User: How does a small protein hold on to a site made mostly of loops, where greasy aromatic rings sit among charged arginines? My target is a JAB domain-containing protein from Hyphomicrobiales, and my binder is a 69-residue minibinder.

Target: MIEPQLTFSVGRIAVQVAKEALATFAANRQLRFYQREAGGQLFARVRGNDWEIVTATGPRSRDRRGRFSFWPHRASEQKEIFEHHALGLDYVGDWHTHPEDAPKPSSDDLTSIGEIVRRSTHHLPGFLLLIVGRKPLPEGLWASFHSTGGKSSSAVFNPPRCSDVEATSPAQKV

Starting binder: QKYTPEQKAALDQFVQRYNPDHRPTAKAVIAFLKKNKIEYRRNPDGSIELIPGGDDDTFLPSDLRPDDQ

The two are predicted to dock like this:
């Protein structure tokens, strides 16, 4: 059964992960020896500090994928960014898998996301790093935010939502 | 069948011992494969290909850390 949205906070940012992106994560988990690292980009509707990740792209056929390494094809990444921007979705960070129950970022992962934050042209306060392990979410998810100022913060996952929200309409100001 | 059930279980267990910050050496991979009677080929680029193989059955050079001397 597909789970409802996953939500968490990183610093001041509230993140929702849509079911399509969650399905991409689940489909690519490294549960067996023959599964290689998979990864891609995160695309979101950004409304101030409310980030809704709508789509997770990847893996792409031109990516270089090992058991313990993932090297995305950069031309494909740039094309994805242009295409999603035309749909009103911003690149907000990267995701990939680890063959671990509860994953932690490698030193290379931290270097890579830091470089992306420093060298990319963007209007966001920073980018997300999501790492998907073998355990079901949220236990099998690492989430961190890497700011333009060089600071990082780890996610605070909300308890499983037992929302009593009856309306499916957009939020209204009170 | 490519591998026996015992070989599949051993492969799953072997990979689970490692992660991107704690990768196996080529020596460790080869020793494991020999112990479990899994045929392999060491390619010129340093990768280790399990036989019968393919991309899903290959340890890339980036999957390996250097051997000790």

Model: It has to cover the rings while offering polar partners to the charges and exposed backbone. All structures and outcomes here are computed rather than measured, so real binding may differ.

User: Categorise K to A at binder position 8: affinity-enhancing, affinity-reducing, or affinity-neutral.

Model: Affinity-enhancing, by prediction. K8, in the first helix, rests against target F33, whereas alanine only grazes target R32 and F33. Elsewhere, binder D55 and L60 engage target R36 as binder D56 loses its salt bridge to it, so the benefit may be indirect. This mutant becomes the current lead.

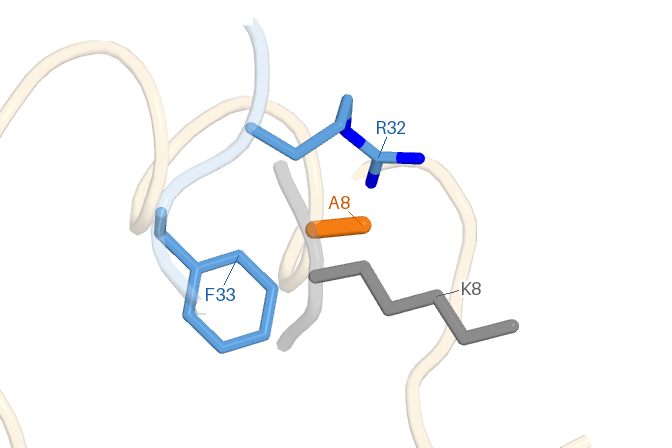
K to A at position 8, with the old side chain gray, the new one orange, and target R32 and F33 blue. In every panel, a dashed line is a polar contact in that particular model; a bond that most other predictions lack is treated as absent in the text.

User: Suppose N to T at position 19 were present. Would this become a poorer binder?

Model: No, it is predicted to be about as good as before. Either loop residue touches target E100, though binder V15 loses contact with target F68. The current lead stays.

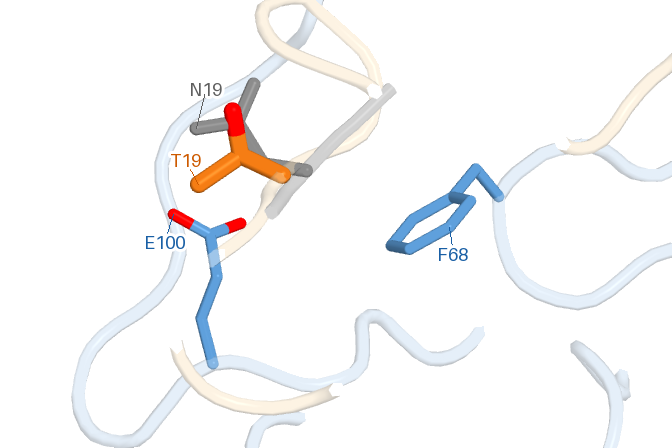
N to T at position 19, with target F68 and E100.

User: Assume D to T at position 21 and D to G at position 63 were introduced. Is binding predicted to drop?

Model: Yes, it is predicted to drop sharply. In the current lead, loop residue D21 hydrogen-bonds to target S107, while D63 pairs with both the charge and backbone of target R67. The mutant cannot be placed reliably and is dropped. Losing those polar anchors is a plausible cause, but neither substitution can be blamed individually.

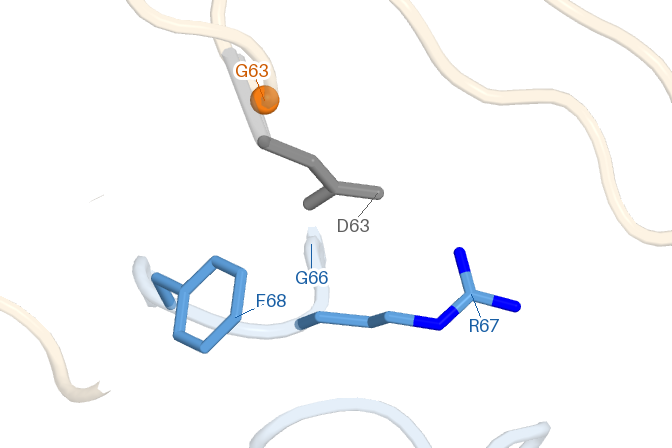
D to G at position 63, overlaid on the earlier pose, with target G66, R67 and F68.

User: If a mutant with Y to F at position 3 and Q to F at position 16 were made, would it lose grip?

Model: Yes, its predicted grip would loosen greatly. Loop position 3 still meets target F33, and F16, in the first helix, adds target L31, R32 and P99 to glutamine's contact with R134. Despite other gains, binder P20 leaves target F68, and binder D55 and D57 lose backbone hydrogen bonds to target R36 and R67. Those losses may outweigh the new packing. The current lead stands.

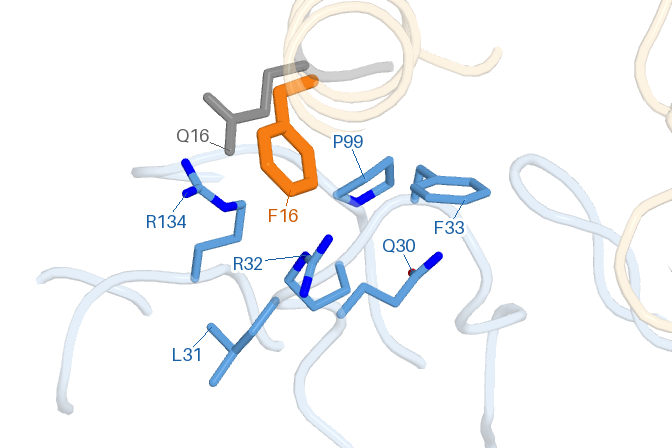
Q to F at position 16, with target L31, R32, P99 and R134.

User: What is your verdict on N to T at position 19, K to E at position 34 and D to E at position 56: a help, a hindrance, or neither?

Model: A help to predicted binding. Binder T19 keeps touching target E100, and E34, in the second helix, has no stable target contact, like the lysine before it. Loop position 56 trades a backbone hydrogen bond to target R67 for a light brush with Y34 and R36. These contacts do not explain the gain. All three substitutions enter the current lead.

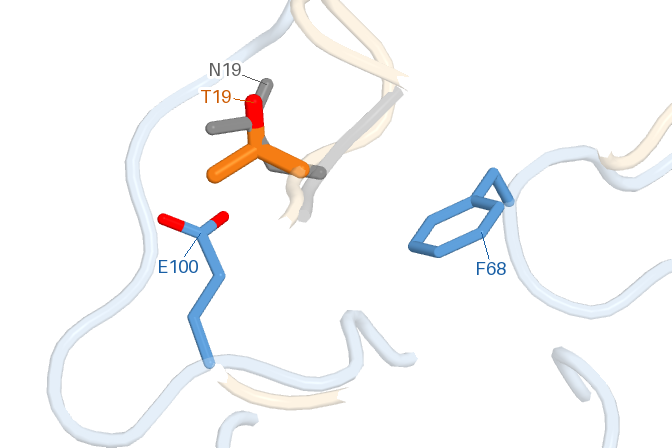
N to T at position 19, with target F68 and E100.

User: On this background, categorise Y to F at position 3 with Q to F at position 16.

Model: Affinity-enhancing in this prediction. Binder F3 keeps tyrosine's contact with target F33, while F16 reaches beyond target R134 to Q30, L31, R32 and P99. This time binder P20 stays on target F68 and adds P99, and the backbone bonds from binder D55 and D57 survive. The pair's value apparently depends on the surrounding sequence. Both join the current lead.

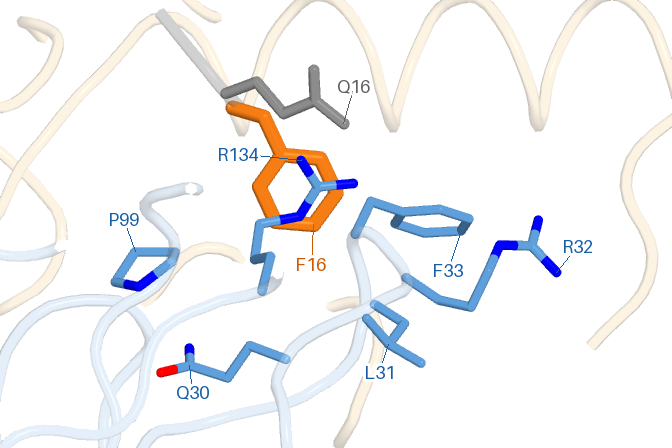
Q to F at position 16, with target Q30, L31, R32, P99 and R134.

User: Suppose A to L at position 8 and D to T at position 63 were present. Would the binder be poorer?

Model: Yes, far poorer by prediction. Binder A8 only skims target R32 and F33, while D63 forms a salt bridge with target R67. No dependable bound arrangement emerges for the mutant, which is set aside. Threonine lacks the charge for that bridge, but leucine's bulk could also contribute.

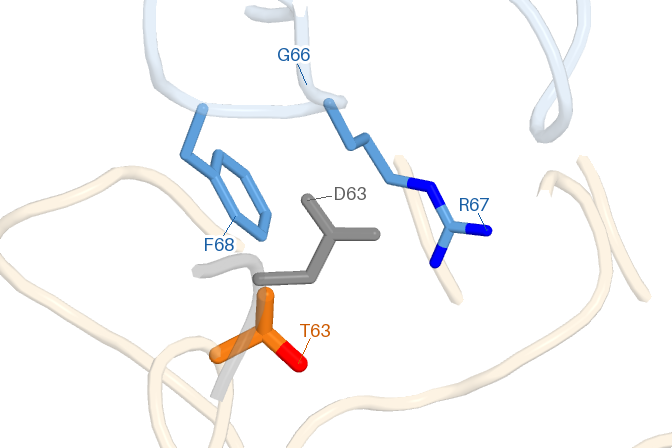
D to T at position 63, with target G66, R67 and F68.

User: Assume F to Y at position 59 were introduced. Is binding predicted to drop?

Model: Yes, it is predicted to drop. Either ring at this loop position lies against target R67, so the contacts leave the cost of the hydroxyl unexplained. F59 stays.

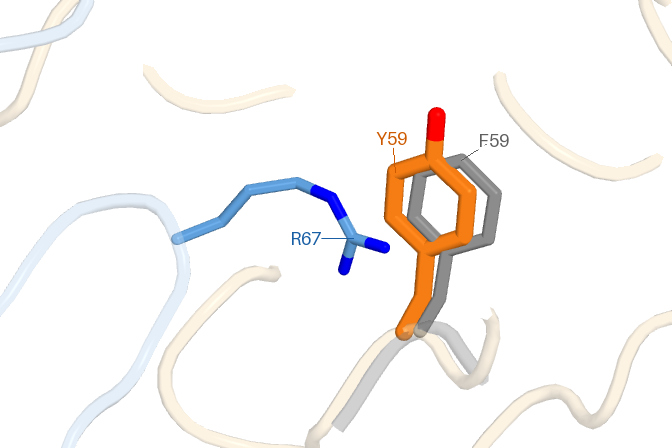
F to Y at position 59, with target R67.

User: With P to I at position 24 and D to E at position 57, would the binder lose grip?

Model: Yes, its modelled grip would loosen greatly. In the current lead's loops, P24 touches target F68 and the D57 backbone bonds to target R67. The mutant's placement is too uncertain to read contacts from. Either substitution might disturb loop shape, and neither is kept.

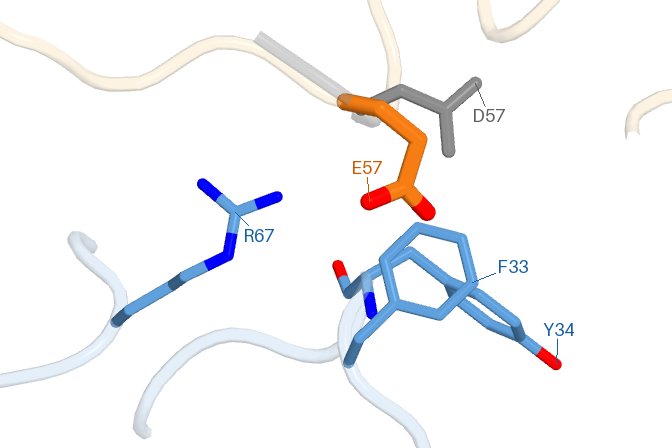
D to E at position 57, overlaid on the earlier pose, with target F33, Y34 and R67.

User: Your verdict on V to F at position 15 with P to A at position 20: help, hindrance, or neither?

Model: A predicted hindrance. In the first helix, F15 extends beyond valine's contact with target F33 to R67, F68 and P99. However, loop residue P20 nestles against target F68, H98 and P99, while alanine scarcely reaches F68 and S106. Hydrogen bonds from binder R23 to target F68 and binder D57 to target R67 also disappear. The two effects cannot be separated, and the current lead is unchanged.

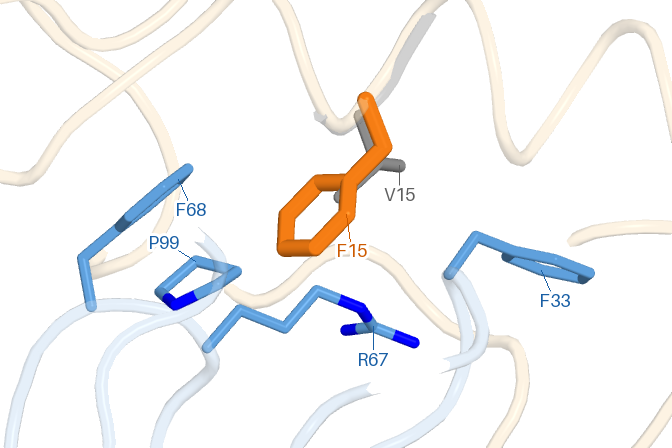
V to F at position 15, with target F33, R67, F68 and P99.

User: Categorise S to R at position 62.

Model: Affinity-reducing, as computed. The loop serine touches target W71. Arginine instead bonds to the backbone of target R65 but sits near target R64, where like charges probably repel. Binder R23 also loses its bond to target F68. S62 stays.

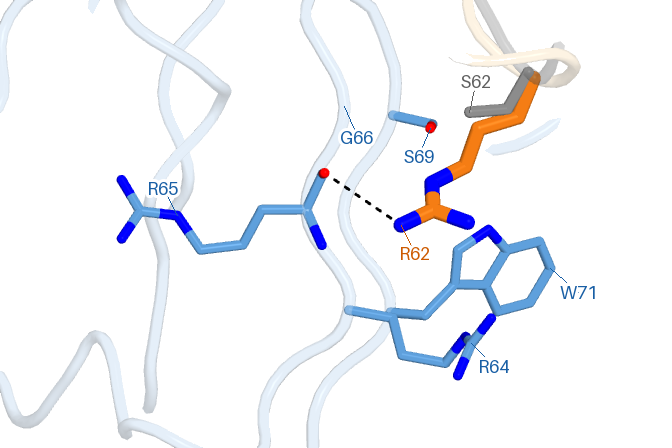
S to R at position 62, with target R64, R65 and W71.

User: Suppose D to E at position 12 were present. Would binding be poorer?

Model: Yes, it is expected to be poorer. Both acids, in the first helix, form a salt bridge with target R32 and bond to the backbone of F33, and binder F16 even gains contact with that ring. The contacts show no cause, though the longer side chain may be harder to hold in place. D12 stays.

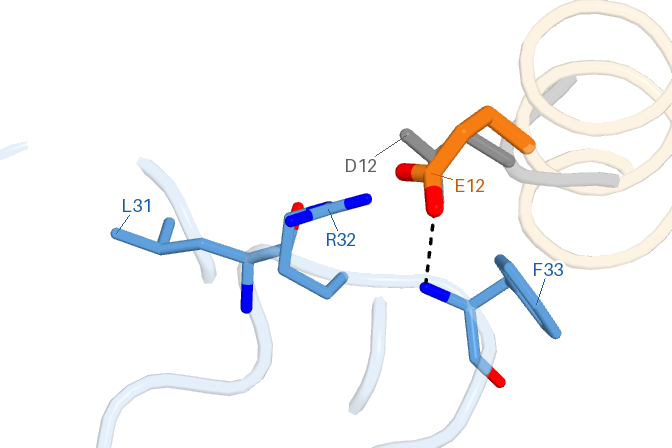
D to E at position 12, with target L31, R32 and F33.

User: Assume P to M at position 20 were introduced. Is binding predicted to drop?

Model: Yes, a drop is predicted. Methionine keeps target F68 and reaches S106 but gives up H98 and P99, and binder R23 loses its bond to target F68. Proline's rigid ring may help shape this loop, and it is retained.

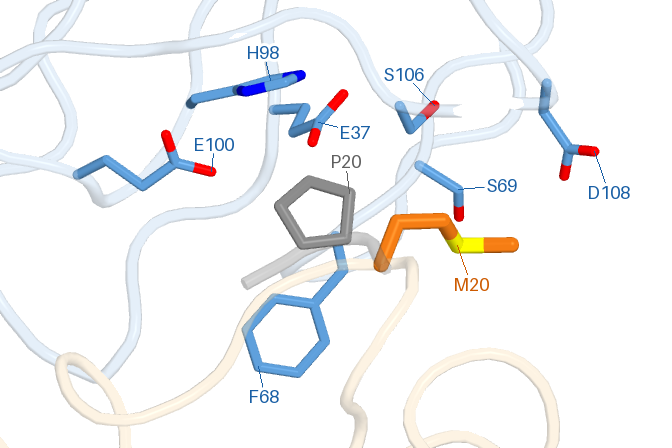
P to M at position 20, with target F68, H98 and S106.

User: If P to F at position 20 were made instead, would the binder lose grip?

Model: Yes, its computed grip would loosen. Phenylalanine meets target F68, S69, S106 and D108, yet also forfeits H98, P99 and the hydrogen bond from binder R23. Fit seems to matter more than size here, so P20 stays.

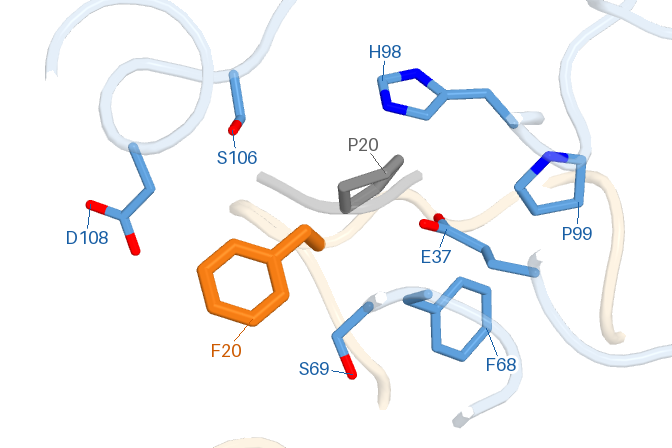
P to F at position 20, with target F68, S69, H98, P99, S106 and D108.

User: And your verdict on Y to L at position 18: help, hindrance, or neither?

Model: A large hindrance, by prediction. Both loop residues touch target F68, but with leucine, binder F16 loses target Q30, binder P20 exchanges target P99 for S106, and binder R23 loses its bond to target F68. Tyrosine may brace its neighbours, and it stays.

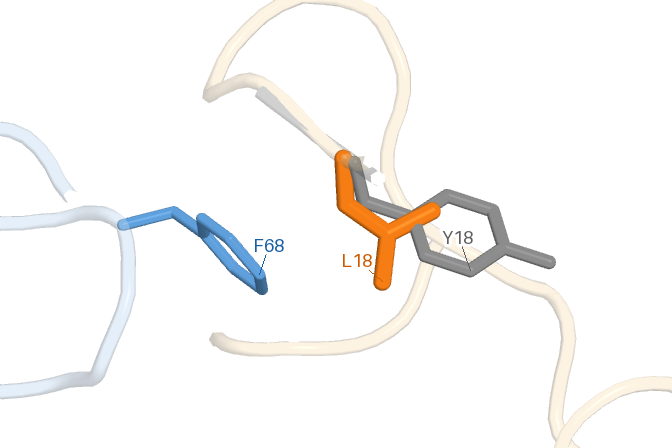
Y to L at position 18, with target F68.

User: Which design comes out best, and what does this target want?

Model: The current lead, predicted to bind far better than the start. It carries Y to F at position 3, K to A at 8, Q to F at 16, N to T at 19, K to E at 34 and D to E at 56.

Final binder: QKFTPEQAAALDQFVFRYTPDHRPTAKAVIAFLEKNKIEYRRNPDGSIELIPGGDEDTFLPSDLRPDDQ

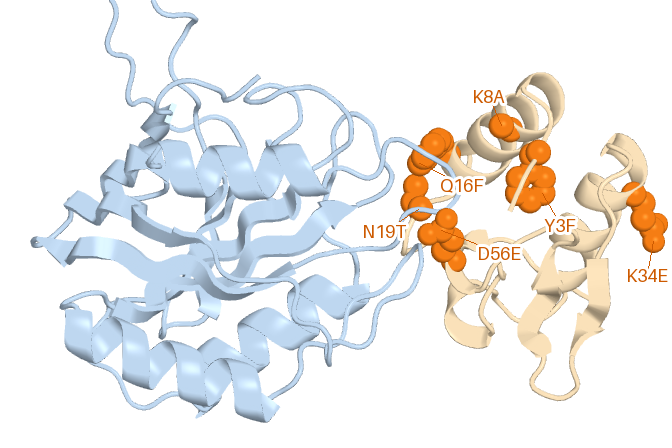
The final complex, with the target pale blue, the binder pale orange and side chains that differ from the start as orange spheres.

The predictions favor hydrophobic cover for target F33 from binder F3, L11 and V15, with the short acid D12 pairing with target R32 and a small residue at position 8. Around target F68, they favor an aromatic Y18 and proline at 20, and possibly at 24. Target R67 is held by binder F59, the acidic D63 and the backbone of positions 56 to 58. Binder F3 and F16 are favored as a pair only in the background containing T19, E34 and E56.

The predictions argue against positive charge at binder position 62, a longer acid at 12, tyrosine at 59 and, from paired substitutions only, removing the acid at 63. They also disfavor extra packing that comes at the expense of hydrogen bonds to the target's loops.